Side-chain replacements in a nanobody against bacterial thioredoxin

The target, a bacterial thioredoxin: MSKSVMFFKSKSCPNCKQVEPVFNETIKHYKDNISATTVDITEDVQKAIDNGVMSVPTLIFFKDDIEVKRLTGVVPKDKIIQVIEGL

The starting binder, a 124-residue nanobody: QVQLQESGGGLVQAGGSLRLSCAASGRTFSLNVMGWFRQAPGKEREFVAAISLSSGSTYDADSVKGRFAISRDNAKNTVYLQMNSLKPEDTAVYYCAATRFDGGEKEGPLVQYWGQGTQVTVSS

Predicted complex (target, then binder):
């Protein structure tokens, strides 16, 4: 059973700058349970297309390589924790 | 280059259903993703649902998963949002959106095309 999260961002995204440190700090506490990938859409457009990403920041959570939840915009730490723990 | 026209909004009672439509015209064959956003008074515009125009794969925000379904009719470049089990919290202006990944997104917004919006009001 695998669990993963993708964090979609771009360079000139103020909300991404707000969320990214919160996301990175949160993921450190779960590093044995969930693998995390950060995607800069200006560097990997195909991943954004393949996942239907229309806004940044976007967090996409997977269980056994199947998307189960998607969070967009400025997301509080408590919500990120809630989603991780429910996977 | 692309025009988006929403329709189907209105007033509905909690628990009810509405179907929104978005017709795309102009240079639509190069669009990658279409979707819906919504904005309630005093809140930021938030993502609702998206569909990949190449694969047909659909994606939903957590807040609407299981209640809303996005779909398409490629013959007419129309995207739909079926909204079921509506709640007062779903009251918002709903905007159709389209994204083309052609390099412009590197320095500007990810969504290049927006509709004018359609009001959905859910009464208790």
């Amino acid at each position: 059973m695998s669990k993963s999260v993708m964090f979609f961002k771009s360079k000139s995204c103020p909300n991404c700058k707000q969320v990214e440190p919160v996301f990175n700090e949160t993921i450190k506490h779960y590093k044995d349970n969930i693998s995390a990938t950060t995607v800069d859409i200006t560097e990997d457009v195909q991943k954004a297309i393949d996942n239907g990403v229309m806004s940044v920041p976007t967090l996409i959570f997977f269980k056994d390589d199947i998307e189960v939840k998607r969070l967009t915009g400025v997301v509080p730490k408590d919500k990120i924790i809630q989603v991780i723990e429910g996977l | 280059q692309v025009q988006l026209q929403e329709s189907g909004g209105g007033l509905v009672q909690a628990g009810g259903s509405l179907r929104l439509s978005c017709a795309a015209s102009g240079r639509t064959f190069s669009l990658n993703v279409m979707g819906w956003f919504r904005q309630a008074p005093g809140k930021e515009r938030e993502f609702v649902a998206a569909i990949s125009l190449s694969s047909g794969s659909t994606y939903d925000a957590d807040s609407v998963k299981g209640r809303f379904a996005i779909s398409r009719d490629n013959a007419k470049n129309t995207v739909y949002l079926q909204m079921n089990s509506l709640k007062p919290e779903d009251t918002a202006v709903y905007y159709c959106a389209a994204t083309r990944f052609d390099g412009g997104e590197k320095e500007g917004p990810l969504v290049q095309y927006w509709g004018q919006g359609t009001q959905v009001t859910v009464s208790s």

The site centred on a target loop running from G52 to V56, flanked by the helix bearing V45 and I49 and the strand bearing R70. Target M54 lay against the binder's V33, F37, A50 and L110, while binder D62 formed salt bridges with target K69 and K79. Numbering is sequential along each chain, with no antibody scheme applied. All structures here were computed, and every statement about binding was drawn from them without measurement.

The first round replaced L with I at position 110, in the binder's CDR3 loop, and the design ranked worse. Leucine had rested against target I41, V53, M54 and S55. Isoleucine gained a backbone hydrogen bond with M54 but gave up I41 and V53, and the binder's salt bridge to target K79 disappeared. Branching nearer the backbone probably suited this surface less well.

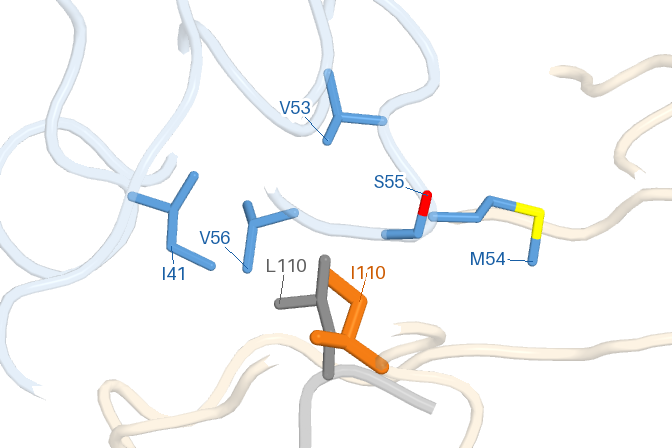
L to I at position 110 beside target I41 and V53 to V56, with the old side chain gray, the new one orange and target residues blue. Throughout, dashed lines are the polar contacts of just the one model drawn; the text follows the consensus of the predictions, so the two can differ.

G to Y at position 35, in CDR1, ranked far worse. The glycine had only grazed target M54, and the variant could not be placed reliably on the target. There may have been no room for a ring.

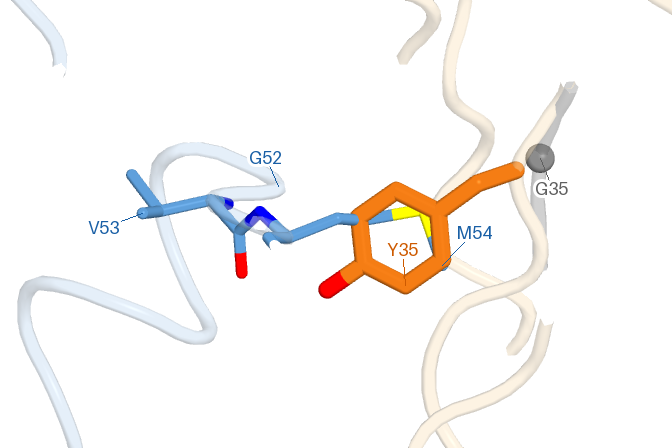
G to Y at position 35 near target G52, V53 and M54, with the variant overlaid on the earlier pose.

With A to L at position 50, in CDR2, the modelled interaction got weaker. Alanine had sat against target M54, whereas leucine yielded no dependable arrangement. The larger group plausibly crowded the methionine.

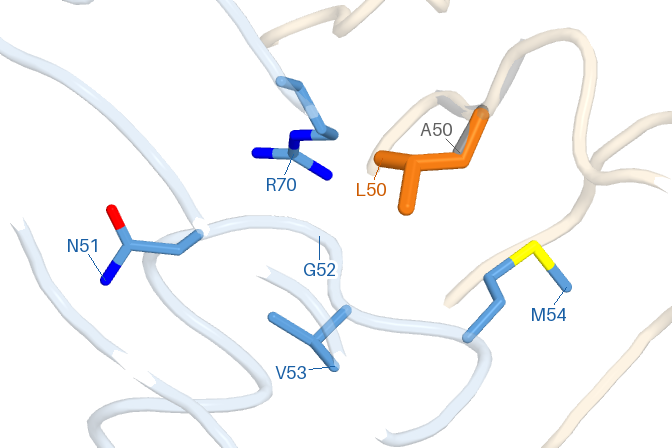
A to L at position 50 near target N51 to M54 and R70, with the variant overlaid on the earlier pose.

G to A at position 35 was predicted to bind far more weakly. A single added methyl group near target M54 left the complex uncertain, as tyrosine had. This suggested a need for either the empty space or the backbone freedom that glycine provides.

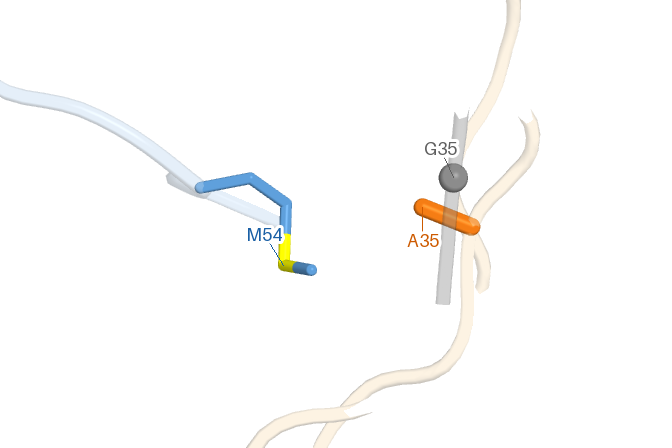
G to A at position 35 beside target M54.

Y to F at position 59, in CDR2, left the ranking essentially unchanged, and tyrosine was kept. Removing the hydroxyl ended a hydrogen bond to the backbone of target D50, but the ring still lay against N51, G52 and R70. Binder E107 also picked up target S12. The hydrogen bond appeared dispensable.

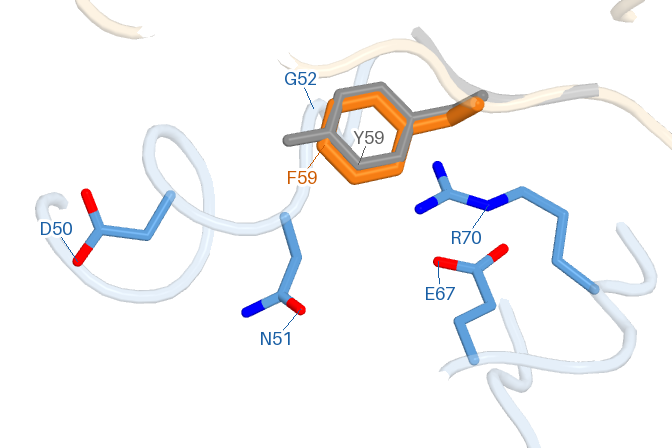
Y to F at position 59 among target D50, N51, G52, E67 and R70.

After V to W at position 111, in CDR3, the modelled interaction was much weaker. Valine had been at the fringe of target M54, and no convincing complex emerged with tryptophan. Its double ring was probably too bulky for the gap.

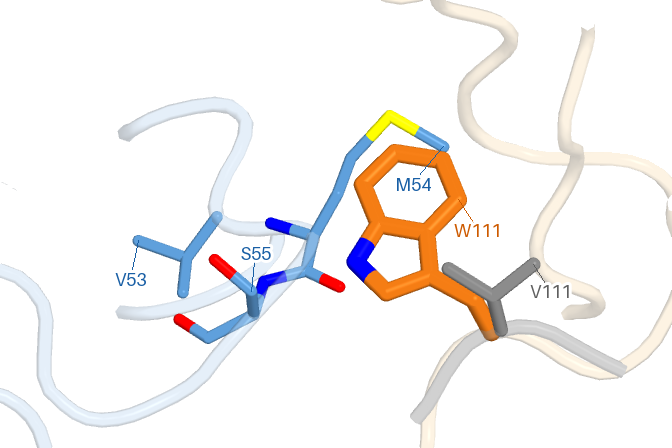
V to W at position 111 near target V53, M54 and S55, with the variant overlaid on the earlier pose.

A to P at position 98, near the start of CDR3, ranked far worse. Alanine had made only marginal contact with target M54, and the variant's placement was unresolved. Proline restricts the backbone and lacks an amide hydrogen, so it may have distorted the base of the loop.

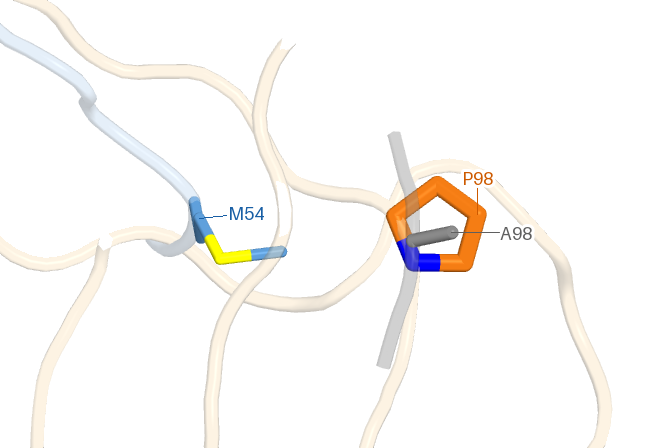
A to P at position 98 near target M54, with the variant overlaid on the earlier pose.

L to Q at position 110 was predicted to bind more weakly. Glutamine merely brushed target M54, S55 and V56, leaving I41 and V53 behind. Binder T99 gained a hydrogen bond to the M54 backbone, but binder A50 lost that methionine and the salt bridge to target K69 broke. A polar amide seemed a poor substitute for leucine's close nonpolar fit.

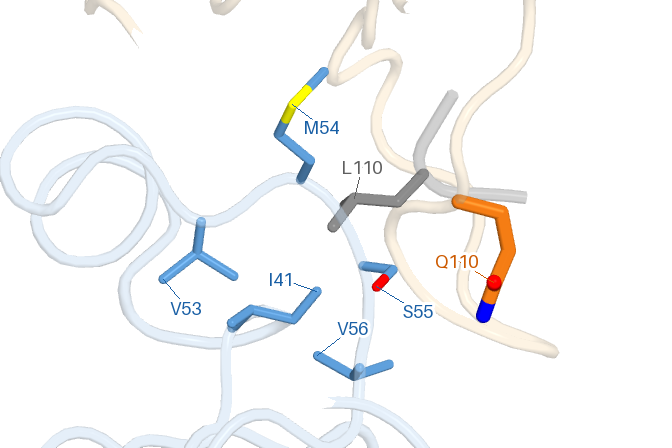
L to Q at position 110 beside target I41 and V53 to V56.

F to V at position 101, in CDR3, made little difference to the ranking and was not adopted. The ring had covered target V45, A48 and I49, whereas valine scarcely reached I49. Binder T99 meanwhile met target M54. Either the helix contact contributed little or that gain offset its loss.

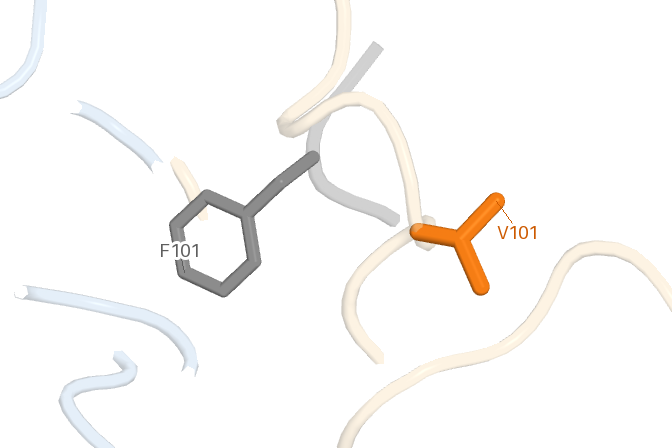
F to V at position 101, with the old binder overlaid on the new pose and no target residue near enough to draw.

V to R at position 33, in CDR1, made the modelled interaction much weaker. Valine had nestled against target G52 and M54, and arginine gave no trustworthy binding geometry. A long, charged side chain was presumably hard to accommodate on this uncharged patch.

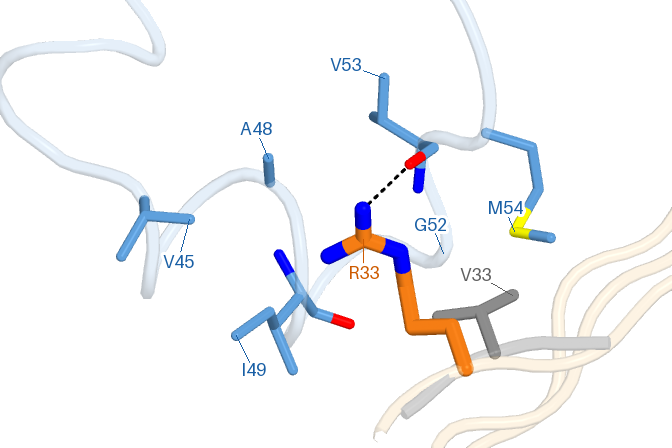
V to R at position 33 near target V45, A48, I49 and G52 to M54.

V to Y at position 33 ranked far worse. Valine's fit against target G52 and M54 again gave way to an uncertain complex. Since tyrosine is uncharged, size alone may have been enough to cause trouble.

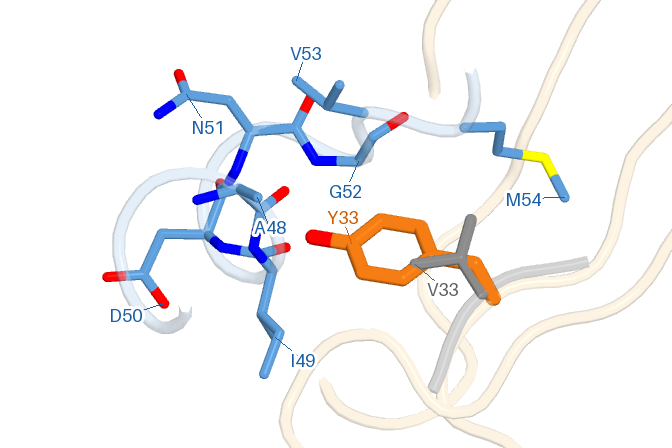
V to Y at position 33 near target A48 to M54, with the variant overlaid on the earlier pose.

With F to L at position 101, predicted binding stayed about level, and phenylalanine remained. Leucine held target A48 and I49 but lost V45. Together with the valine result, this implied that an aromatic ring was not needed here.

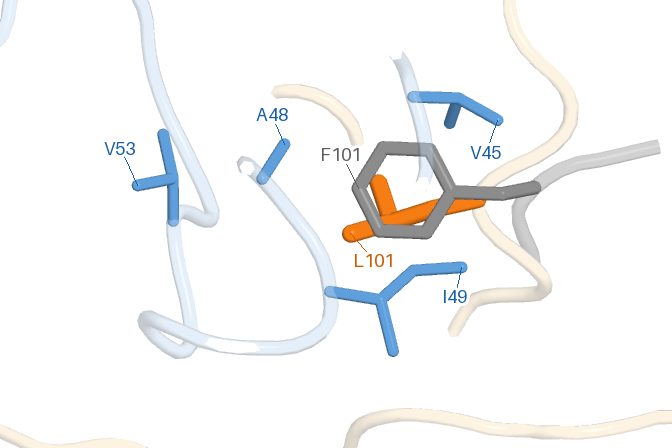
F to L at position 101 beside target V45, A48, I49 and V53.

V to T at position 33 ranked better and became the working design. Threonine, similar in shape to valine but carrying a hydroxyl, kept target M54 and let go of G52. Binder T99 came against M54, while binder F101 left the target helix. These shifts did not clearly explain the gain.

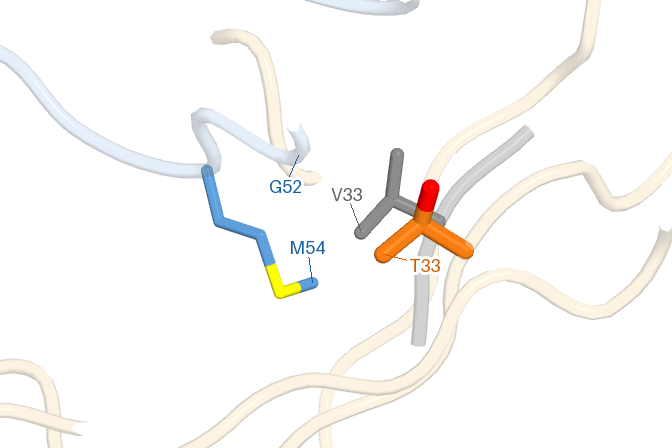
V to T at position 33 beside target G52 and M54.

K to E at position 106, in CDR3, was predicted to bind far more weakly than the new working design. Lysine had only skimmed target T42, yet glutamate left the binder without a reliable position. The charge reversal may have mattered, though so faint a contact could not account for the result.

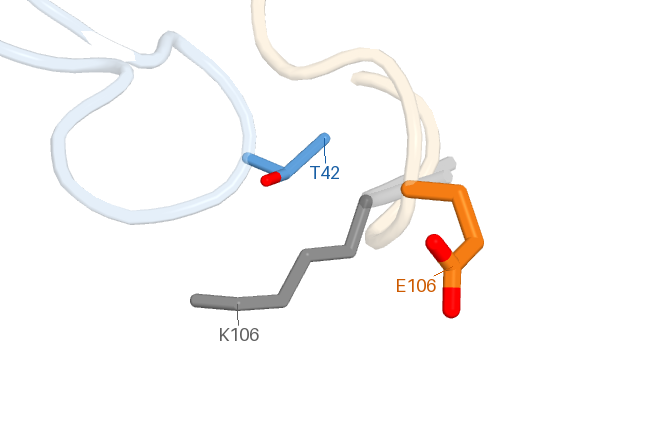
K to E at position 106 near target T42, with the variant overlaid on the earlier pose.

T to L at position 33 strengthened the modelled interaction and was carried forward. Threonine had engaged only target M54, and leucine reached G52 as well. Its longer nonpolar side chain probably filled the space better without the bulk of arginine or tyrosine.

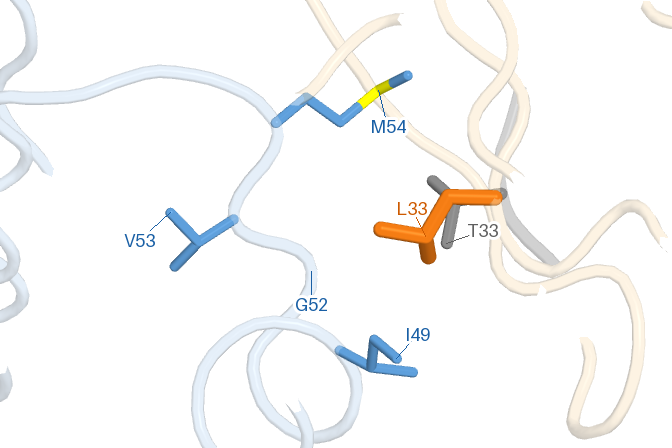
T to L at position 33 beside target I49, G52, V53 and M54.

L to T at position 110 ranked worse. Of leucine's hold on target I41, V53, M54 and S55, only a light touch on M54 survived. Binder E44 also lost its hydrogen bond to target N15, and binder D62 its backbone bond to target R70. Threonine was probably too short, and like isoleucine and glutamine it failed to reproduce leucine's fit.

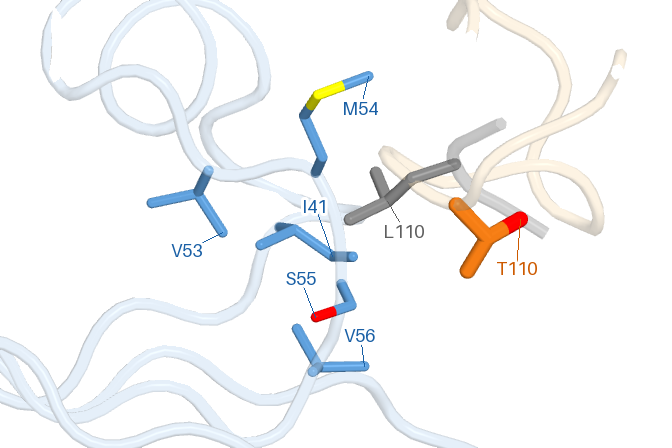
L to T at position 110 beside target I41 and V53 to V56.

D to N at position 102, in CDR3, was predicted to bind more tightly and joined the working design. Aspartate had no consistent partner, and asparagine only just approached target V45 and Q46. Removing a negative charge may have helped, but the contacts offered little explanation.

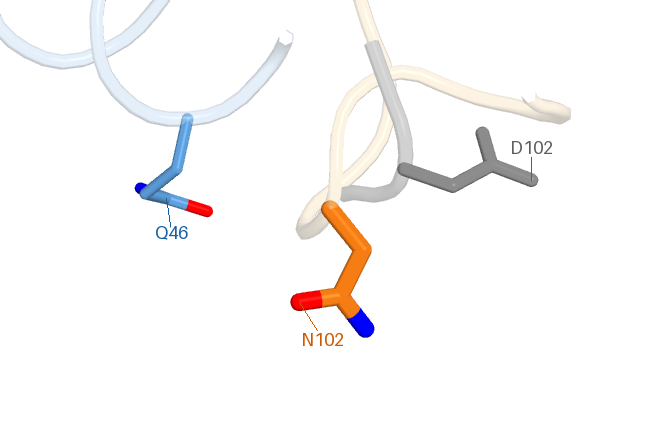
D to N at position 102 beside target Q46.

L to Q at position 33 ranked far worse. In the working design, leucine now lay against target I49 as well as G52 and M54. Glutamine lost I49, and a regained hydrogen bond from binder Y59 to the target D50 backbone did not compensate. Its amide was probably costly to bury, even though threonine's small hydroxyl had been accepted.

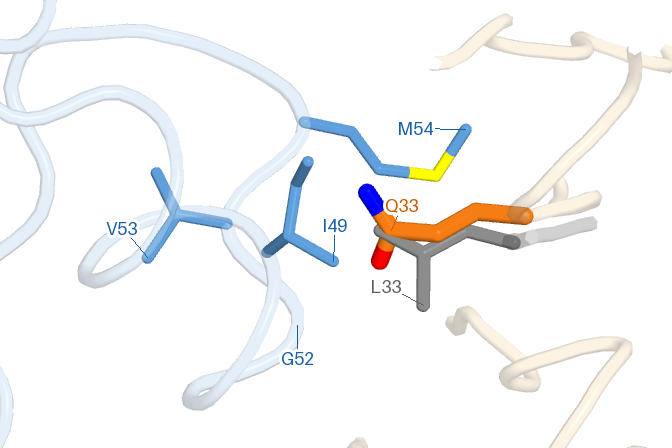
L to Q at position 33 beside target I49, G52, V53 and M54.

The best design therefore carried two replacements, V to L at position 33 (by way of T) and D to N at position 102. It ranked far better than the starting nanobody, and its interface was predicted with confidence.

Its sequence: QVQLQESGGGLVQAGGSLRLSCAASGRTFSLNLMGWFRQAPGKEREFVAAISLSSGSTYDADSVKGRFAISRDNAKNTVYLQMNSLKPEDTAVYYCAATRFNGGEKEGPLVQYWGQGTQVTVSS

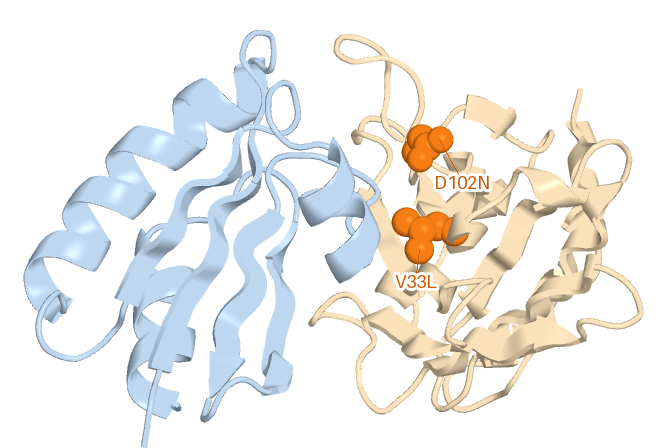
The whole final complex, with the target pale blue, the binder pale orange and side chains that differ from the start as orange spheres.

For this target, the predictions favored a close, largely nonpolar enclosure of M54, formed by the binder's L33, F37, F47, A50, L110 and V111. Leucine was the best residue tried both at position 33, where it spanned target I49, G52 and M54, and at position 110, where it reached target I41 and V53. Around this core, binder D62 paired with target K69 and K79, and binder E44 hydrogen-bonded to target N15, although neither was varied. Position 59 accepted either aromatic ring tested, position 101 tolerated smaller nonpolar groups, and position 102 did better with neutral asparagine than with aspartate.

The predictions argued against added bulk at binder positions 35, 50 and 111, proline at 98 and glutamate at 106. They also disfavored arginine, tyrosine or glutamine at 33, and isoleucine, glutamine or threonine at 110. Even residues that hardly met the target, such as binder G35, could be among the least tolerant of change.